User: What surface does this minibinder cover on its target, a bacterial SCP2 domain-containing protein?

Target: MSTFPSLDYVQALRAHCNSLEPFNKATEWADVNLVLTFGEKRFWLKVYRGQIIDVMEYLPMSNAFGYRVVVSGQEDAWRDLMSGTKSWALLSTGRITIDGDLLEANRIHEALCLLVESLADVPEEK

Starting binder: MSREELEIAEAFLLAEIQSNIDLIIDLVENKDTGDEEVQENIKSLIRSIPFLERELKEVREALQ

Structure prediction before any mutation:
Amino acid sequence: MSTFPSLDYVQALRAHCNSLEPFNKATEWADVNLVLTFGEKRFWLKVYRGQIIDVMEYLPMSNAFGYRVVVSGQEDAWRDLMSGTKSWALLSTGRITIDGDLLEANRIHEALCLLVESLADVPEEK
Amino acid sequence: MSREELEIAEAFLLAEIQSNIDLIIDLVENKDTGDEEVQENIKSLIRSIPFLERELKEVREALQ
Repeated sequence: MSTFPSLDYVQALRAHCNSLEPFNKATEWADVNLVLTFGEKRFWLKVYRGQIIDVMEYLPMSNAFGYRVVVSGQEDAWRDLMSGTKSWALLSTGRITIDGDLLEANRIHEALCLLVESLADVPEEK
Repeated sequence: MSREELEIAEAFLLAEIQSNIDLIIDLVENKDTGDEEVQENIKSLIRSIPFLERELKEVREALQ
């Protein structure tokens, strides 16, 4: 069952984002790898030409995986996203942060907002 | 949200828009604009601005 935060949950998030036309359009040029940090757990995502094409749990010993952008937040911030809180509310107060290469982060900002707000549409399985 | 929280969000979104503009200017001034990678960087930064403007409008509507 997919519970937050698990690889199965992030795979469901990937499938949801890949079904969104605005996400496809916002990432149609993309060739970027990013890390999502859900409190203590980290996930690496590869975004390529309109799709999240790979996801895996990010472990420090797996540093062969390149990434340019890190999105971070504690579990309570991510659960507020699940409840429908807007991305700009969490970003503006630093409860969710986007770090890394400034150019890459700015180029993909809309896609990141769509991704984190998609938590409201991907429920945990009980 | 409180008015103070919305004002912080407004300032944040204005700063994000300005950051995109500053990066575009930097690329035009300091990189080879005949290079396809540079051109795509500029285009993607430009494409992000309407999204940020829509978010800014949402915040401003909540302030009024």

Model: Its two helices cover a mostly helical surface, including target Trp88 to Ser92 and Leu102 to Cys113. All structures and outcomes here are computed, so each verdict reflects a prediction and not an experiment.

User: Binder Val59, in the second helix, rests against target Trp88. How does p.Val59Ile alter recognition?

Model: Predicted recognition worsens. Isoleucine still meets Trp88, so the contacts don't explain the decline, though the extra bulk may fit poorly.

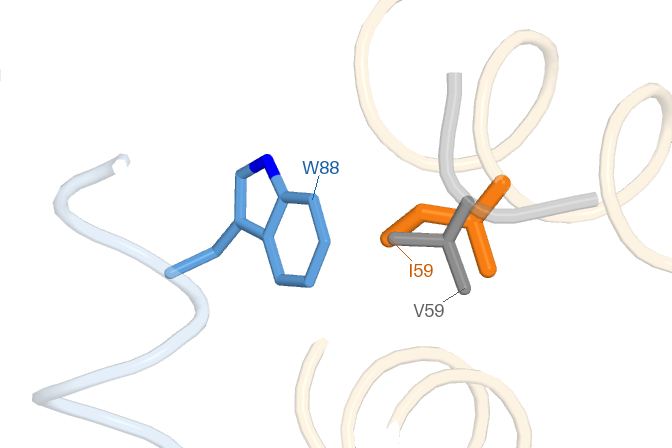
The p.Val59Ile site beside target Trp88, with the old side chain gray, the new one orange and target residues blue. The close-ups each come from a single predicted structure, whose polar contacts are dashed; the text follows the consensus of the predictions, so the two can differ.

User: Binder Ser48, in the second helix, hydrogen-bonds to the backbone of target Asn106. Is p.Ser48Val better, worse or the same as the incumbent, the best design so far?

Model: Far worse, by prediction, and the mutant cannot be placed reliably on the target. Valine lacks the bonding hydroxyl, and its branched side chain probably crowds this close approach.

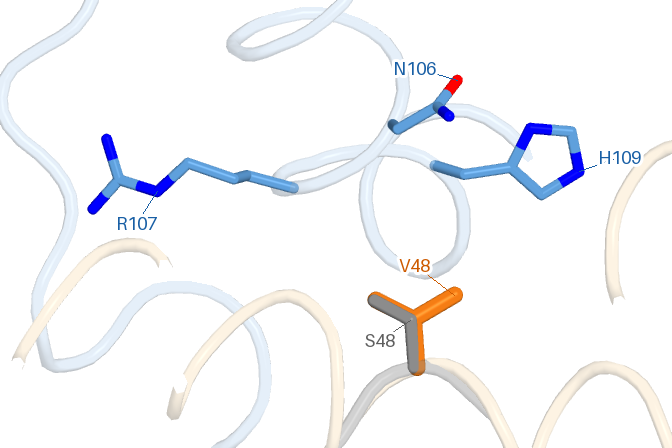
The p.Ser48Val mutant laid onto the earlier pose, with target Asn106, Arg107 and His109.

User: Binder Glu40, in the second helix, only grazes target Trp29 and Arg107. Describe the consequence of p.Glu40Thr.

Model: Improvement, as modelled, so this becomes the incumbent. Threonine is equally peripheral, but binder Arg47 gains a salt bridge to target Glu28, while binder Asn41 leaves target Leu103. The benefit may be indirect, through that new charge pair.

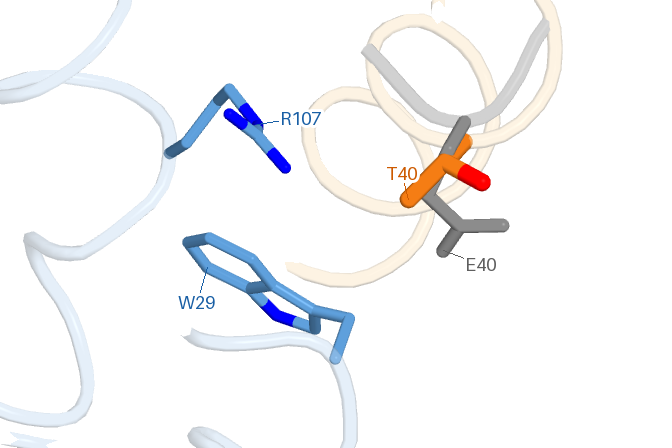
The p.Glu40Thr site with target Trp29 and Arg107.

User: Binder Phe12, in the first helix, lies against target Leu91 and Ser92. Is p.Phe12Trp likely to strengthen binding?

Model: No, it is predicted to weaken it. Tryptophan keeps both partners and reaches target His109, and the binder gains packing elsewhere. These gains don't explain the loss; perhaps the larger ring sits awkwardly.

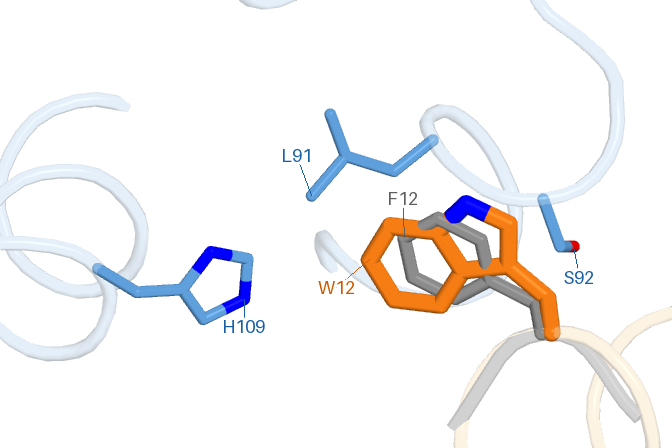
The p.Phe12Trp site with target Leu91, Ser92 and His109.

User: Binder Asn20, in the first helix, hydrogen-bonds to target Asn106. Would dropping p.Asn20Ser mean missing a better binder?

Model: No, predicted binding is about the same, so the incumbent stays. The shorter serine hardly reaches Asn106, and binder Glu58 loses its hydrogen bond to target Trp88, suggesting that neither bond is essential.

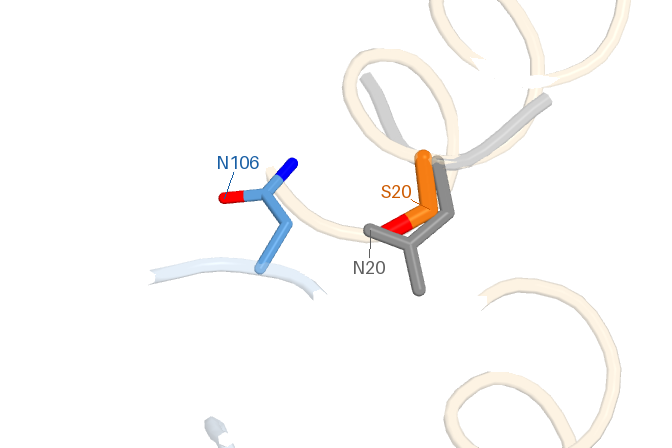
The p.Asn20Ser site with target Asn106.

User: Binder Leu27, in the first helix, just brushes target Leu103. Suppose p.Leu27Tyr were present: would the binder be poorer?

Model: Yes, much poorer in the prediction. Tyrosine settles against Leu103, and binder Arg54 gains a salt bridge to target Glu110. The contacts leave the drop unexplained, and show that added interactions need not help.

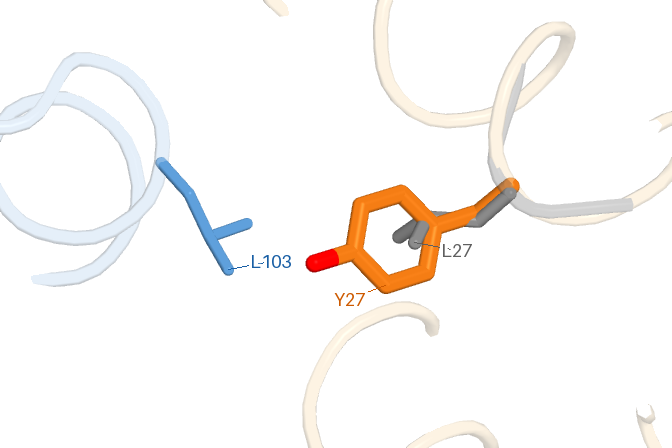
The p.Leu27Tyr site with target Leu103.

User: Binder Phe51, in the second helix, covers target His109, Glu110 and Cys113. How does p.Phe51Asn alter recognition?

Model: Modelled recognition worsens sharply. Asparagine keeps only Glu110, probably because a small polar amide cannot span the patch that the aromatic ring covers.

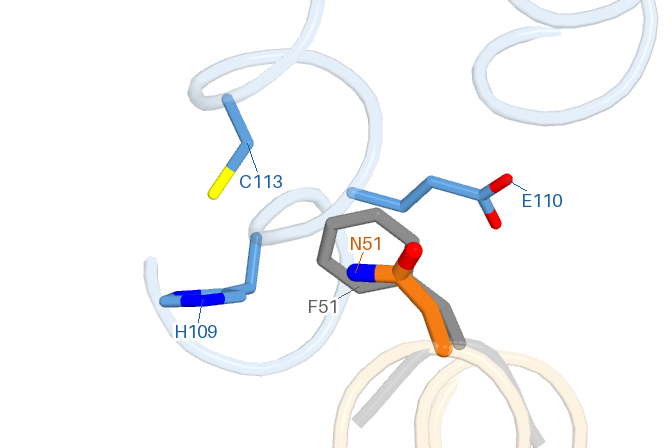
The p.Phe51Asn site with target His109, Glu110 and Cys113.

User: Binder Glu55, in the second helix, hydrogen-bonds to target Ser87 and leans on Trp88, near the target's like-charged Glu117. Is p.Glu55Ala better, worse or the same as the incumbent?

Model: Worse, as computed. Alanine loses the hydrogen bond and scarcely reaches Trp88, although binder Thr40 now meets target Trp29. The lost contacts apparently outweigh any relief from charge repulsion.

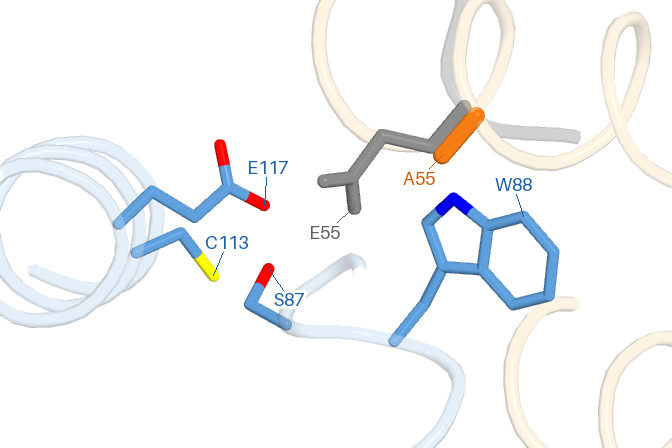
The p.Glu55Ala site with target Ser87, Trp88, Cys113 and Glu117.

User: Binder Asn41, in the second helix, lies against target Arg107 and hydrogen-bonds to it. What verdict describes the effect of p.Asn41Asp?

Model: Improvement is the prediction, and the substitution is carried forward. Aspartate forms a salt bridge with Arg107 and touches target Leu103. Binder Thr40, Lys43 and Arg47 gather on target Trp29 as binder Ser44 leaves it. A negative charge of similar size plausibly complements the arginine without crowding it.

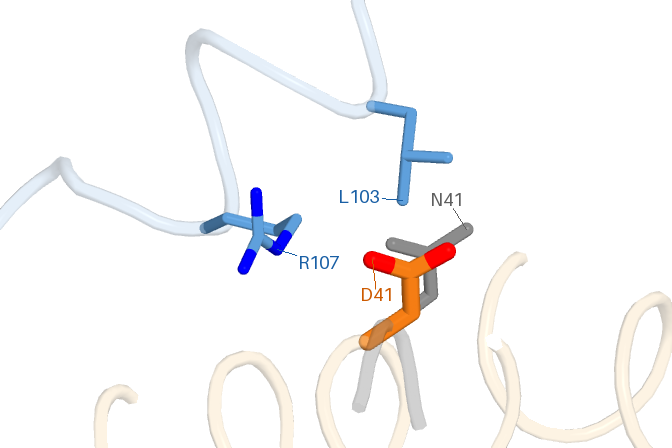
The p.Asn41Asp site with target Leu103 and Arg107.

User: Binder Ser19, in the first helix, hydrogen-bonds to target Asn106. Is p.Ser19Leu likely to strengthen binding?

Model: No, the expected effect is neutral, and serine stays. Leucine trades the hydrogen bond for nonpolar contact with target Leu102, perhaps an even exchange.

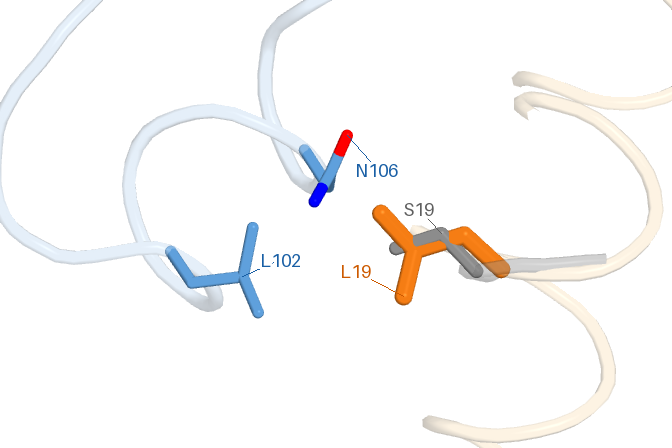
The p.Ser19Leu site with target Leu102 and Asn106.

User: Binder Glu58, in the second helix, forms a salt bridge with target Lys86, and both touches and hydrogen-bonds to target Trp88. I'm tempted to drop p.Glu58Asp. Would I miss a better binder?

Model: No, drop it; predicted binding declines steeply. Aspartate holds no lasting target contact, and binder Arg47 shifts from target Glu28 and Trp29 to target Ala26 and Glu110. With charge unchanged, shorter reach is the likely cause.

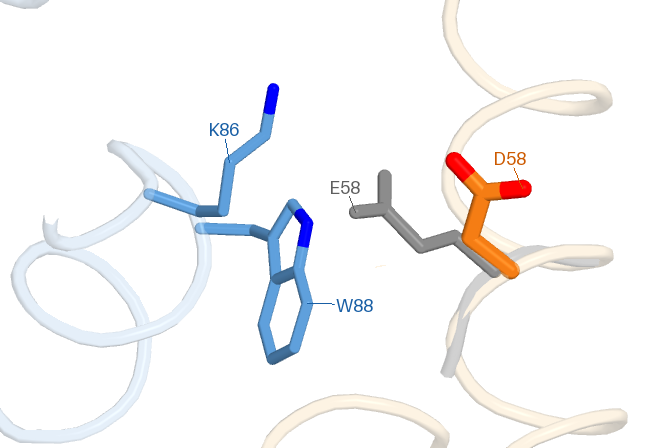
The p.Glu58Asp site with target Lys86 and Trp88.

User: Suppose p.Phe51Val replaced the binder ring that covers target His109, Glu110 and Cys113. Would binding be poorer?

Model: Yes, far poorer, as modelled. Only the Glu110 contact survives, as with asparagine, suggesting that hydrophobicity without the ring's breadth is insufficient.

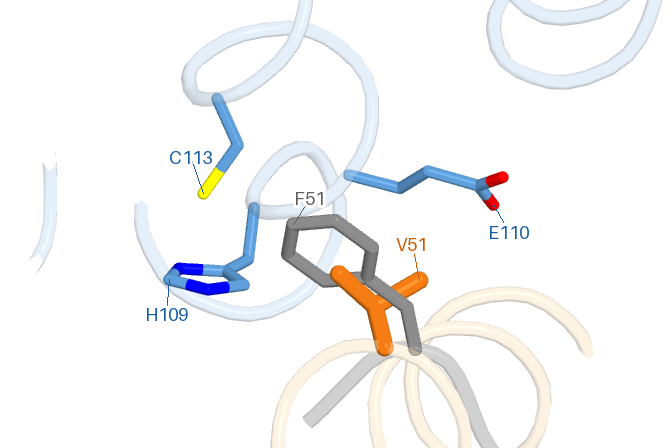
The p.Phe51Val site with target His109, Glu110 and Cys113.

User: Binder Glu16, in the first helix, makes only glancing contact with target Asn106 and His109. How does p.Glu16Met alter recognition?

Model: Predicted recognition improves, making this mutant the incumbent. Methionine lies against His109, its flexible, nonpolar chain probably suiting the ring better than a carboxylate that prefers water.

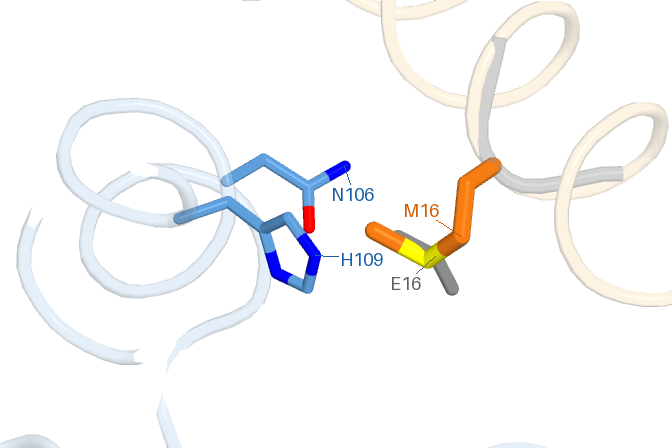
The p.Glu16Met site with target Asn106 and His109.

User: Binder Ser19 still hydrogen-bonds to target Asn106. Is p.Ser19Pro better, worse or the same as the incumbent?

Model: Far worse, by prediction. Proline only skims Asn106, and binder Ser44 and Ser48 lose their hydrogen bonds to the target. Since leucine is tolerated here, the likely cause is proline distorting the helix, more than the missing hydroxyl.

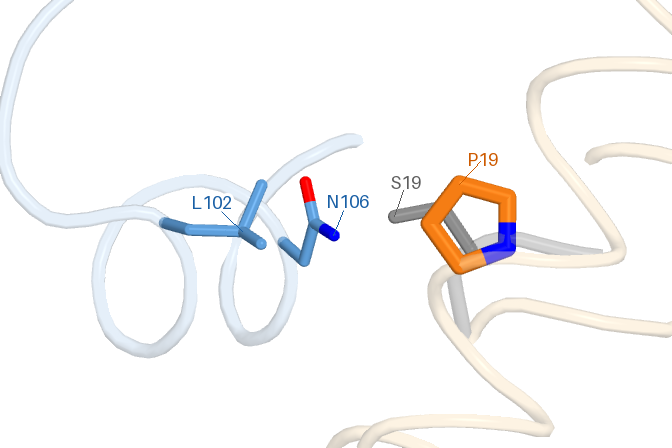
The p.Ser19Pro site with target Leu102 and Asn106.

User: Binder Phe12 rests on target Leu91 and Ser92. Sum up p.Phe12Val.

Model: Decline, as computed. Valine keeps only Ser92, and binder Ile8 loses its own contact with that residue. Given that tryptophan also fares worse, the site seems to prefer phenylalanine's intermediate size.

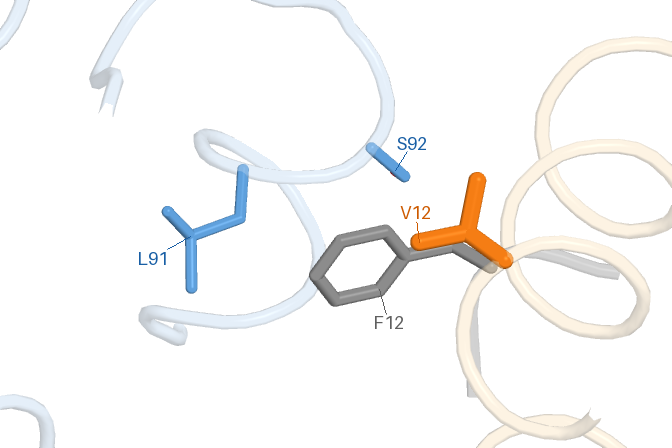
The p.Phe12Val site with target Leu91 and Ser92.

User: Binder Ala9, in the first helix, sits against target Trp88. Is p.Ala9Val likely to strengthen binding?

Model: No, it is expected to weaken it greatly. Valine still meets Trp88, and binder Glu55 gains a hydrogen bond there, but binder Leu6 and Ile8 lose target Trp88 and Ser92 respectively. The added bulk may wedge the helix away.

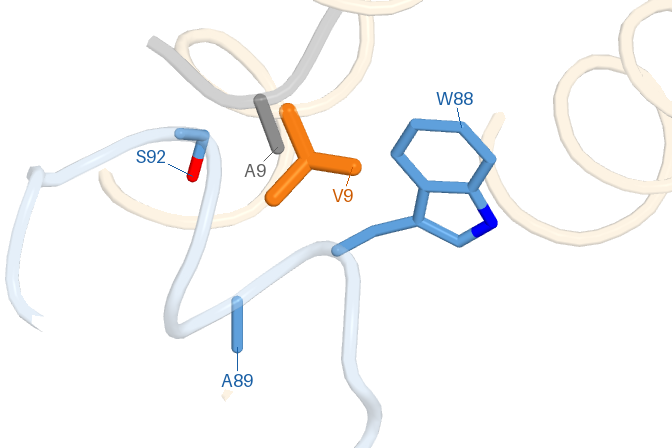
The p.Ala9Val site with target Trp88, Ala89 and Ser92.

User: Binder Phe51 still spans target His109, Glu110 and Cys113. Would skipping p.Phe51Lys mean missing a better binder?

Model: No, skip it; modelled binding falls sharply. Lysine touches only Glu110, and binder Lys43 and Arg47 leave target Trp29. Even a charge opposite to the glutamate's apparently cannot replace the ring.

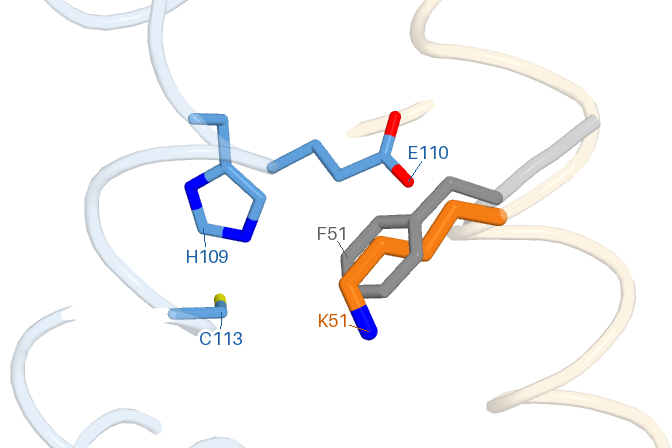
The p.Phe51Lys site with target His109, Glu110 and Cys113.

User: Binder Met16 lies against target His109. With p.Met16Ala, would the binder be poorer?

Model: Yes, poorer in the prediction. Alanine makes no persistent target contact, which suggests that methionine helps through its own packing, beyond simply removing glutamate's charge.

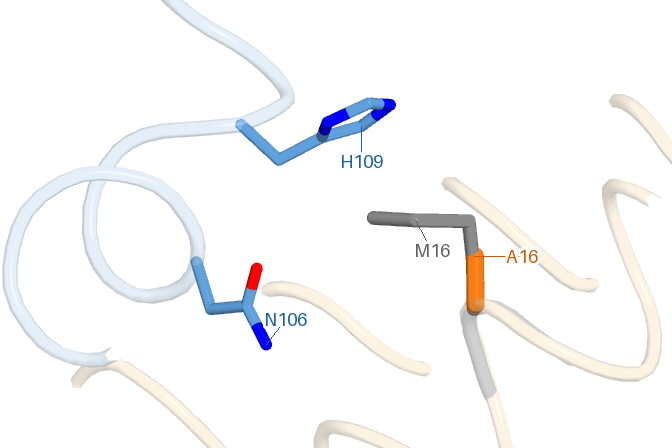
The p.Met16Ala site with target Asn106 and His109.

User: Which design comes out best overall?

Model: The one carrying p.Glu16Met+p.Glu40Thr+p.Asn41Asp. It is predicted to bind far better than the start, with a confidently modelled interface.

Its sequence: MSREELEIAEAFLLAMIQSNIDLIIDLVENKDTGDEEVQTDIKSLIRSIPFLERELKEVREALQ

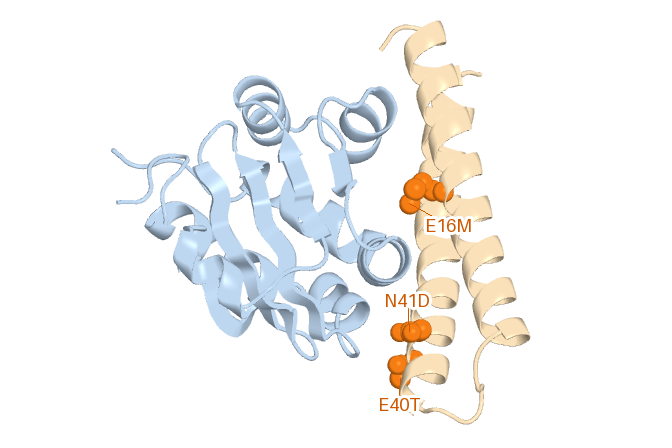
The whole final complex, with the target pale blue, the binder pale orange and side chains that differ from the start as orange spheres.

User: What does this target want from a binder?

Model: The predictions favor well-fitted nonpolar side chains: binder Phe51 across target His109, Glu110 and Cys113, binder Met16 against target His109, and binder Phe12 on target Leu91 and Ser92. Around target Trp88, they favor the binder's small Ala9 and compact Val59, with long glutamates at 55 and 58.

Among polar contacts, they favor binder Asp41 opposite target Arg107 and the small hydroxyl-bearing Ser48 against the backbone of target Asn106. Threonine is preferred to glutamate at binder position 40, possibly indirectly, while position 19 tolerates leucine and 20 tolerates serine.

In the binder, they disfavor extra bulk at 9, 27, 48 and 59, resizing Phe12, shortening 16, 55 or 58, losing the ring at 51, and putting proline into the helix at 19.